Designing a minibinder against a bacterial peptidyl-prolyl isomerase

The site on this bacterial peptidyl-prolyl cis-trans isomerase posed a problem of mixed chemistry. Its aromatic and aliphatic side chains lay among arginines, aspartates and glycine-rich loops, so a binder had to cover greasy surface without stranding polar groups away from water. All structures and changes in binding described here were predicted by computation, and none was observed in an experiment.

Target sequence: MVVELDFILDYNLPIFFIFEAYMNKISAILNLSAFILGMALLSQTAFSQTKQGAIKVTELIQTDTKIGSGEAASGGHTVEVHYTGWLYSATAPQKKGAKFDSSLDRGTPFSFLLGSGRVIKGWDKGVSGMKIGGQRTLIIPAELAYGSRGAGDVIPPNATLIFDVELLGFH

Starting binder, 79 residues: MTREELLEQAKEALREKMEKHNIALEPFDYAVEHDLLEGPPQEVEGNYIVHFIIPIDDDGDVWRLTVQRIGGKWYLSFV

In the starting model, the binder's terminal Phe78 and Val79 nestled among the target's aromatic residues, while its strands lay across target Phe110. A script chose the substitutions, all in the binder. Each variant was built on and compared with the parent sequence, meaning the best design up to that point.

1. The substitution p.Phe78Leu changed a loop residue that packed against target Phe100, Ala151 and Val154 and hydrogen-bonded through its backbone to Asp101. It was predicted to be tolerated, without displacing the parent sequence. Leucine gave up Ala151 but kept the rest, and binder Ser77 gained contact with target Phe110. A smaller hydrophobic group apparently sufficed here.

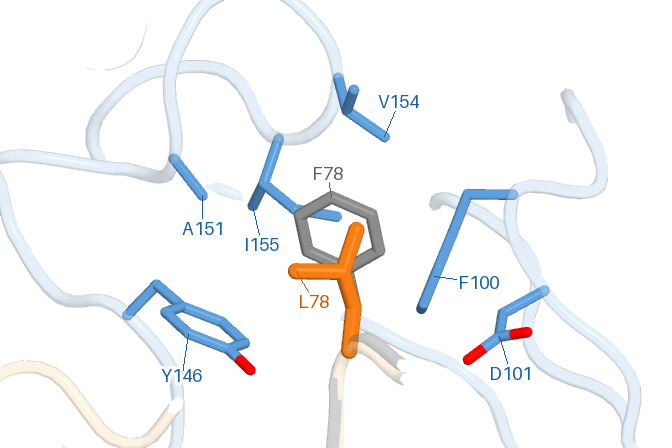
Binder p.Phe78Leu near target Phe100, Ala151 and Val154, with the old side chain gray, the new one orange and target residues blue. These views use one predicted model apiece and draw its polar contacts as dashes; the description keeps to bonds found in a majority of the models.

2. Binder Leu65, in the third strand, only grazed target Tyr146 before p.Leu65Ile. The variant underperformed severely in silico and was dropped. Ile65 had no persistent target contact, although binder Phe78 now touched Tyr146. Such small contact changes did not explain the result. Isoleucine branches closer to the backbone than leucine does, and may have disturbed the binder's own packing.

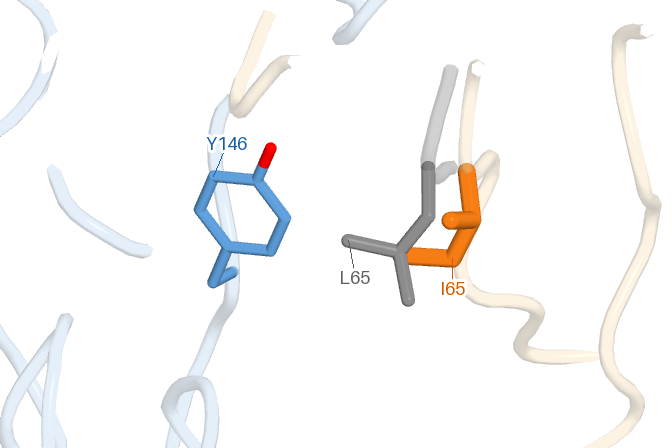
Binder p.Leu65Ile beside target Tyr146.

3. With p.Phe78Ile, a branched aliphatic group replaced the ring that lay against target Phe100, Ala151 and Val154. Predicted binding was essentially unchanged, and the parent sequence stayed. Ile78 lost Ala151, added Tyr146 and Ile155, and kept its other partners, including the backbone hydrogen bond to Asp101. As with leucine, hydrophobic character seemed to matter more than aromaticity.

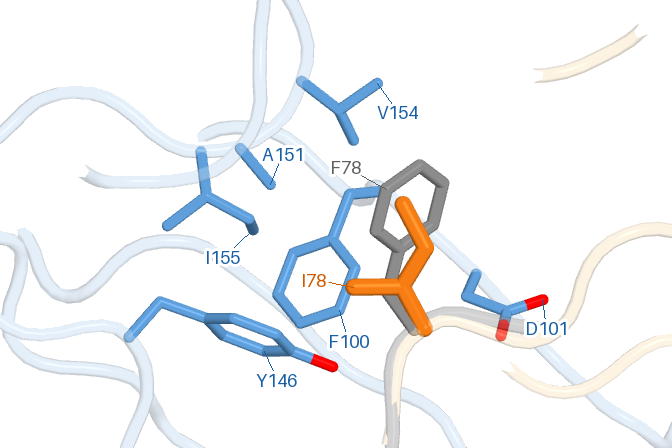
Binder p.Phe78Ile among target Phe100, Tyr146, Val154 and Ile155.

4. This variant paired p.Leu65Ile, at the residue that brushed target Tyr146, with p.Ile70Leu, at a strand residue resting on target Arg106 and Thr108. The pair was predicted to destabilize the complex greatly and was discarded. Leu70 kept both partners, but Ile65 had no lasting contact, and binder His51 lost its hold on target Phe110, Ser111 and Phe112 despite gains elsewhere. Since p.Leu65Ile had been so costly alone, it was the likelier cause.

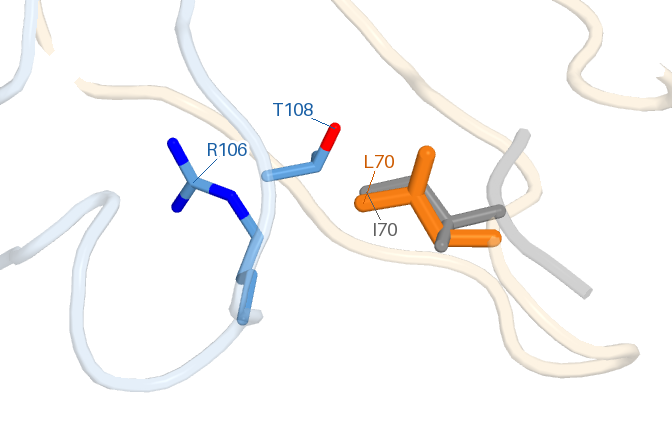
Binder p.Ile70Leu beside target Arg106 and Thr108.

5. Next, p.Ile23Val shortened a binder loop residue that packed against target Ala151 and Gly152. The change was predicted to weaken binding sharply, so isoleucine was retained. Val23 still reached Gly152 but no longer Ala151. Small target residues leave a surface that a partner must approach closely, and the extra carbon of isoleucine may have supplied that reach.

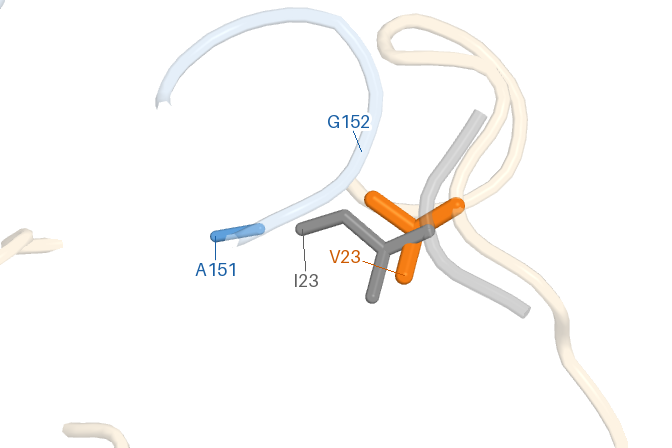
Binder p.Ile23Val next to target Ala151 and Gly152.

6. In p.Gln68Phe, an aromatic ring replaced a strand glutamine that lay on target Phe110. This variant plainly underperformed in silico and was set aside. Phe68 packed against target Arg106 instead of Phe110, and Arg106 lost its contact with binder Ile70 and its hydrogen bond to binder Ser77, which bonded to target Asp101 instead. The ring probably disrupted a useful arrangement around the arginine.

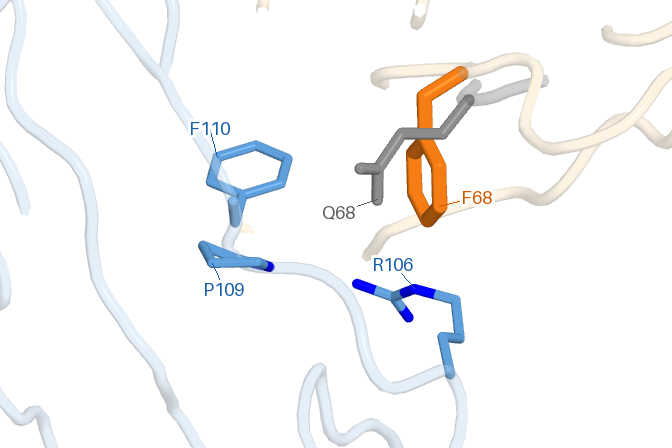
Binder p.Gln68Phe near target Arg106, Pro109 and Phe110.

7. Here p.Ile70Leu was made alone, at the residue touching target Arg106 and Thr108. It proved neutral in silico and was not adopted. Leucine met the same partners, suggesting that either isomer could cover this surface. The result also supported blaming p.Leu65Ile for variant 4.

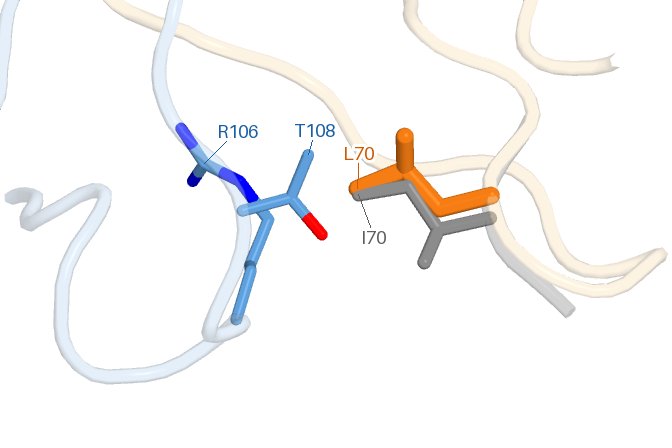
Binder p.Ile70Leu with target Arg106 and Thr108.

8. The substitution p.Ile56Phe, at a loop residue against target Arg149, was combined with p.Phe78Leu, at the residue against target Phe100, Ala151 and Val154. Together they were predicted to be tolerated, and the parent sequence was unchanged. Phe56 still packed on Arg149, and Leu78 behaved as in variant 1. Aromatic rings can stack on arginine, but no net benefit was evident here.

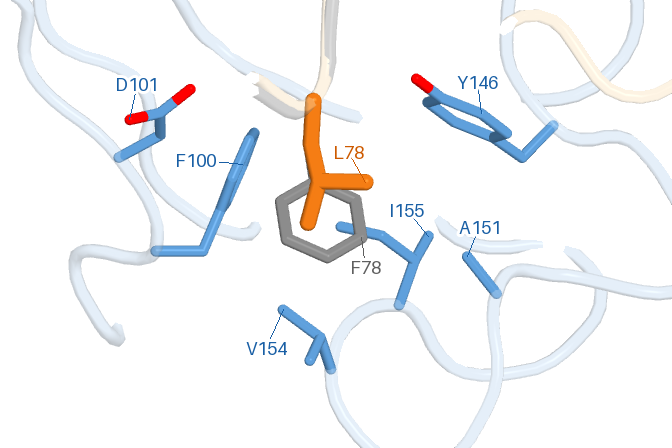
Binder p.Phe78Leu near target Phe100, Ala151 and Val154.

9. Binder Pro27, in the second helix, had no consistent target contact, whereas Phe78 touched target Phe100, Ala151 and Val154. The combination of p.Pro27Ile and p.Phe78Leu was predicted to be highly damaging and was rejected. Ile27 only skimmed target Tyr22, Leu78 lay against Phe100, Tyr146, Val154 and Ile155, and the hydrogen bond from binder Asn22 to target Asp153 gave way to one from binder His21. Because p.Phe78Leu had been tolerated alone, suspicion fell on losing the proline, whose rigid ring may have helped shape the binder.

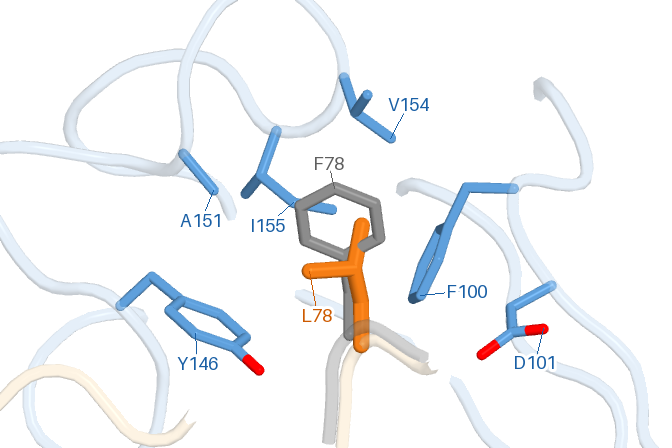
Binder p.Phe78Leu near target Phe100, Tyr146, Val154 and Ile155, with the old binder laid onto the new pose.

10. In the fourth strand, p.Tyr75His altered a residue leaning on target Arg106. Predicted binding hardly moved, and tyrosine stayed. His75 kept the contact, which suggested that a smaller flat ring could serve and that the tyrosine hydroxyl contributed little.

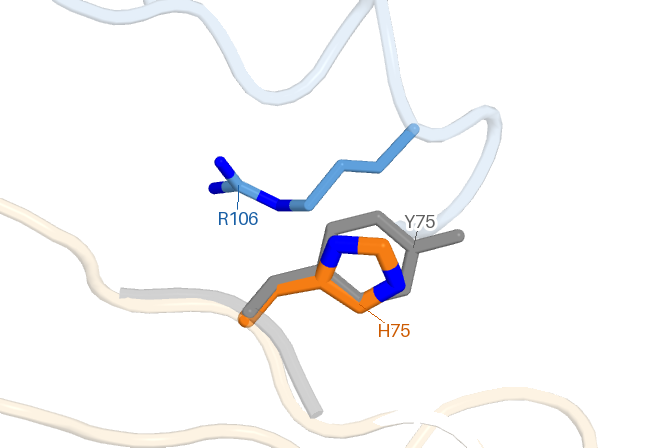
Binder p.Tyr75His against target Arg106.

11. Binder Arg64 packed on target Val119 and hydrogen-bonded to the backbones of Gly117 and Val119, while its own backbone bonded to target Tyr146. The substitution p.Arg64Tyr performed on a par with the parent sequence in silico and was not kept. Tyr64 lost the side-chain hydrogen bonds but held the bond to Tyr146 and packed against Arg118, Val119 and Ile120. Broader packing may have compensated for the missing polar contacts.

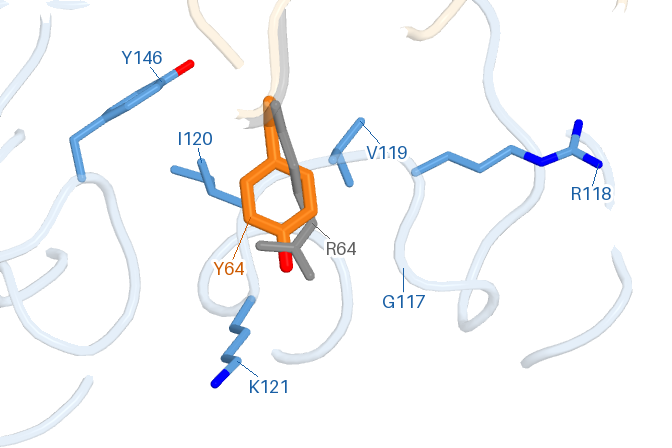
Binder p.Arg64Tyr along target Gly117, Arg118, Val119 and Ile120.

12. The substitutions p.Trp63Ser and p.Thr66Glu were made together in the third strand, where Trp63 hydrogen-bonded to the backbone of target Gly150 and Thr66 packed on target Phe110. The variant underperformed drastically in silico and was abandoned. It could not be placed reliably on the target, so no new contacts could be read. Removing a large indole and putting a charge beside a hydrophobic ring were both plausible causes.

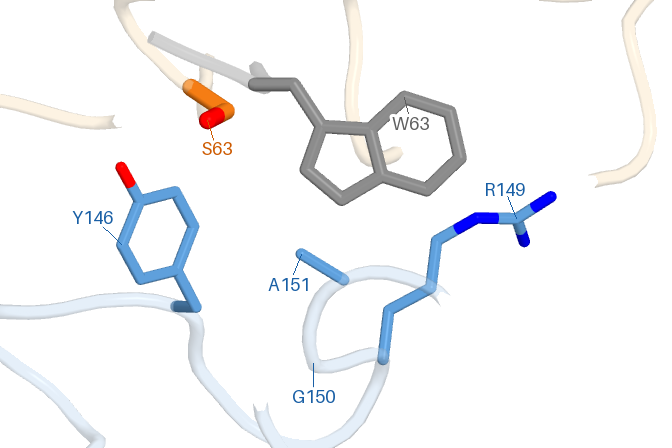
Binder p.Trp63Ser near target Arg149 and Gly150, with the variant laid onto the earlier design's pose.

13. Binder His51 packed against target Phe110, Phe112 and Arg118 and hydrogen-bonded to the Ser111 backbone, while binder Thr66 also touched Phe110. Introducing p.His51Asp with p.Thr66Lys was predicted to weaken binding greatly, and neither was retained. Asp51 formed a salt bridge with Arg118 but lost the other contacts. Lys66 packed on Phe110 and Val119 and bonded to the Arg118 backbone, while binder Arg64 lost its bond to Val119. The new polar interactions probably could not repay the lost packing and the cost of drawing charges out of water, though neither substitution was tested alone.

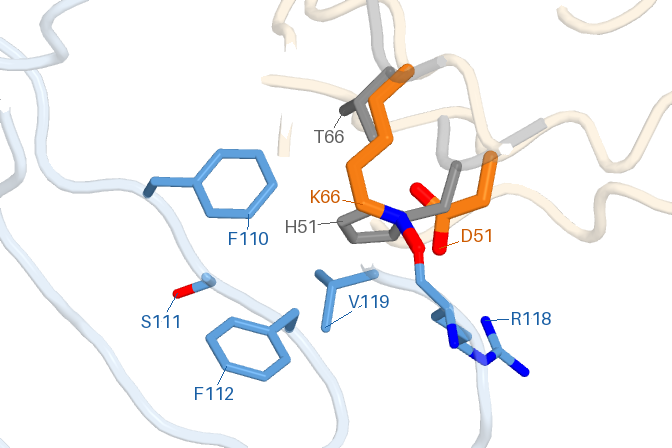
Binder p.His51Asp and p.Thr66Lys near target Phe110, Phe112, Arg118 and Val119.

14. This variant joined p.Arg64Gln, at the residue bonded to the target's Gly117 and Val119 backbones, with p.Ile70Met, at the residue on target Arg106 and Thr108. It was predicted to be clearly damaging and went no further. Gln64 kept the bonds to Gly117 and Tyr146 and packed on Arg118 and Val119, but lost the Val119 hydrogen bond. Met70 kept its partners. Glutamine may have lacked both arginine's bonding and tyrosine's bulk, although the flexible methionine could also have been responsible.

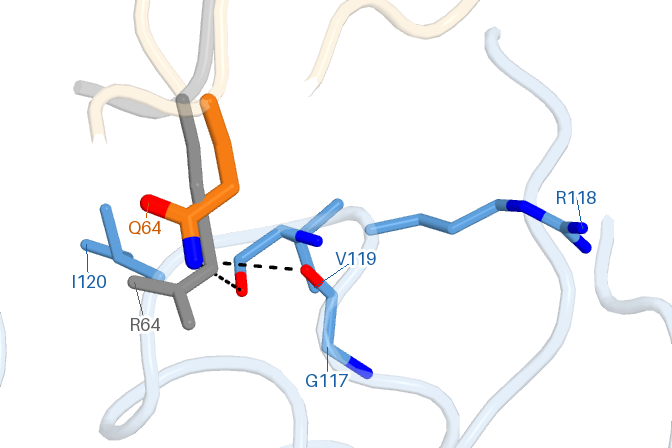
Binder p.Arg64Gln along target Gly117, Arg118 and Val119.

15. The pair p.Val44Phe and p.His51Phe changed a valine that barely reached target Glu80 and Ser111 and the histidine that met target Phe110, Ser111, Phe112 and Arg118. The variant clearly outperformed in silico and became the parent sequence. Phe44 packed against Glu80, Pro109 and Ser111. Phe51 gave up the Ser111 hydrogen bond but kept the packing and added Val119, while binder Phe78 gained target Tyr146. Fuller burial of nonpolar surface was the likely reason, but credit could not be assigned to either ring alone.

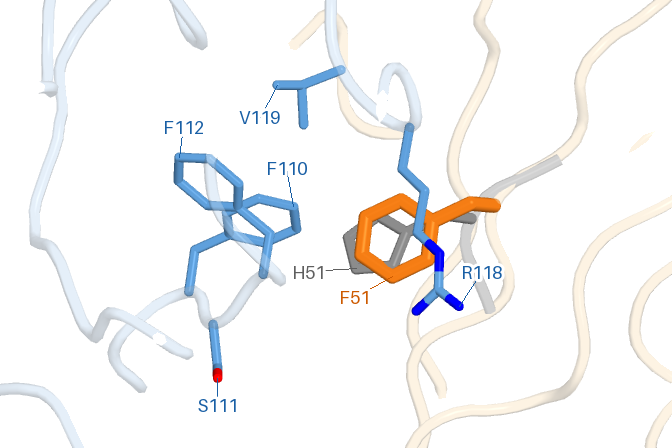
Binder p.His51Phe among target Phe110, Phe112, Arg118 and Val119.

16. In the first strand, p.Pro40Tyr replaced a proline that made only glancing contact with target Arg118. This was predicted to be clearly advantageous, and it joined Phe44 and Phe51 in the new parent sequence. Tyr40 packed against Arg118. An aromatic face can cover an arginine's aliphatic stem or attract its positive charge, and either could have contributed.

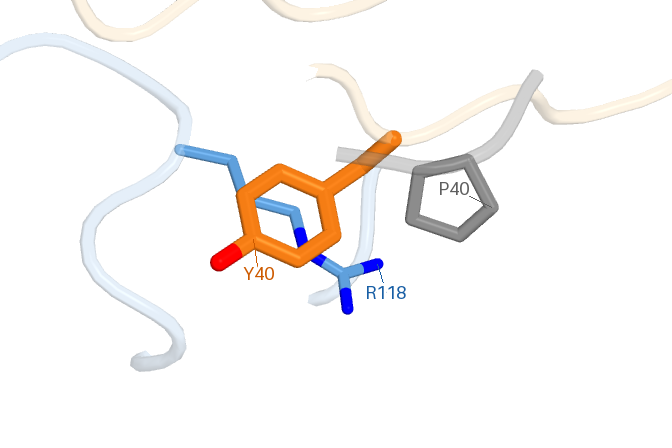
Binder p.Pro40Tyr beside target Arg118.

17. The substitution p.Arg64Leu, at the residue bonded to target Gly117, Val119 and Tyr146, accompanied p.Ser77Trp, at a serine by then only lightly touching target Tyr83, Asp101 and Arg106. The pair was predicted to destabilize the complex appreciably and was not carried forward. Leu64 kept only its packing on Val119. Trp77 spread over Tyr83, Ser103, Arg106 and Phe110, but binder Ile49 lost target Phe110 and Ser111, and binder Phe51 lost Val119. Lost hydrogen bonds, crowding by the indole, or both may have outweighed the new contacts.

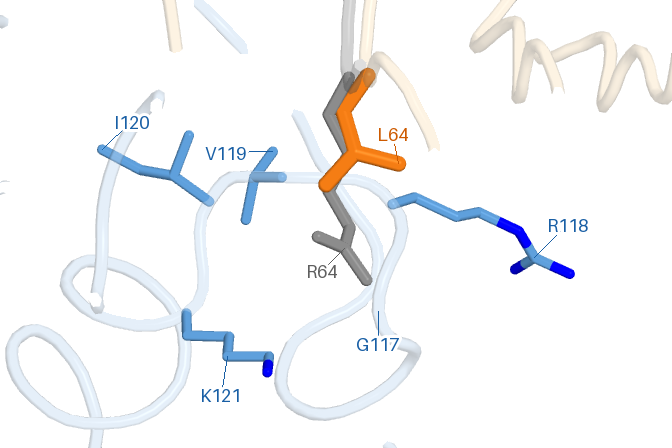
Binder p.Arg64Leu near target Gly117, Arg118, Val119 and Ile120.

The best design overall was variant 16, carrying p.Pro40Tyr, p.Val44Phe and p.His51Phe. It far outperformed the starting binder in silico, and its interface was modelled with confidence.

Final sequence: MTREELLEQAKEALREKMEKHNIALEPFDYAVEHDLLEGYPQEFEGNYIVFFIIPIDDDGDVWRLTVQRIGGKWYLSFV

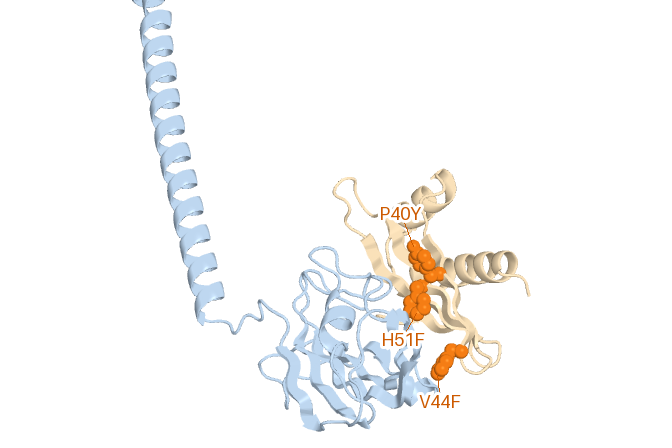
The final complex, with the target pale blue, the binder pale orange and the side chains that differ from the start as orange spheres.

The predictions favored aromatic side chains on the binder's first two strands: tyrosine at 40 against target Arg118, and, as a pair, phenylalanine at 44 over target Pro109 and at 51 over target Phe110, Phe112 and Val119. Binder Val79, never varied, sat among target Tyr83, Phe110 and Trp123. Beside it, position 78 accepted phenylalanine, leucine or isoleucine. Binder position 23 favored isoleucine's reach to target Ala151, and position 64 accepted either hydrogen-bonding arginine or broadly packing tyrosine. Against target Arg106, isoleucine or leucine served at 70, and tyrosine or histidine at 75.

The predictions disfavored isoleucine at binder position 65, valine at 23 and phenylalanine at 68. With less certainty, because these changes came in pairs, they also argued against charges at 51 and 66 near target Phe110, glutamine or leucine at 64, tryptophan at 77, and the loss of Trp63 or Pro27.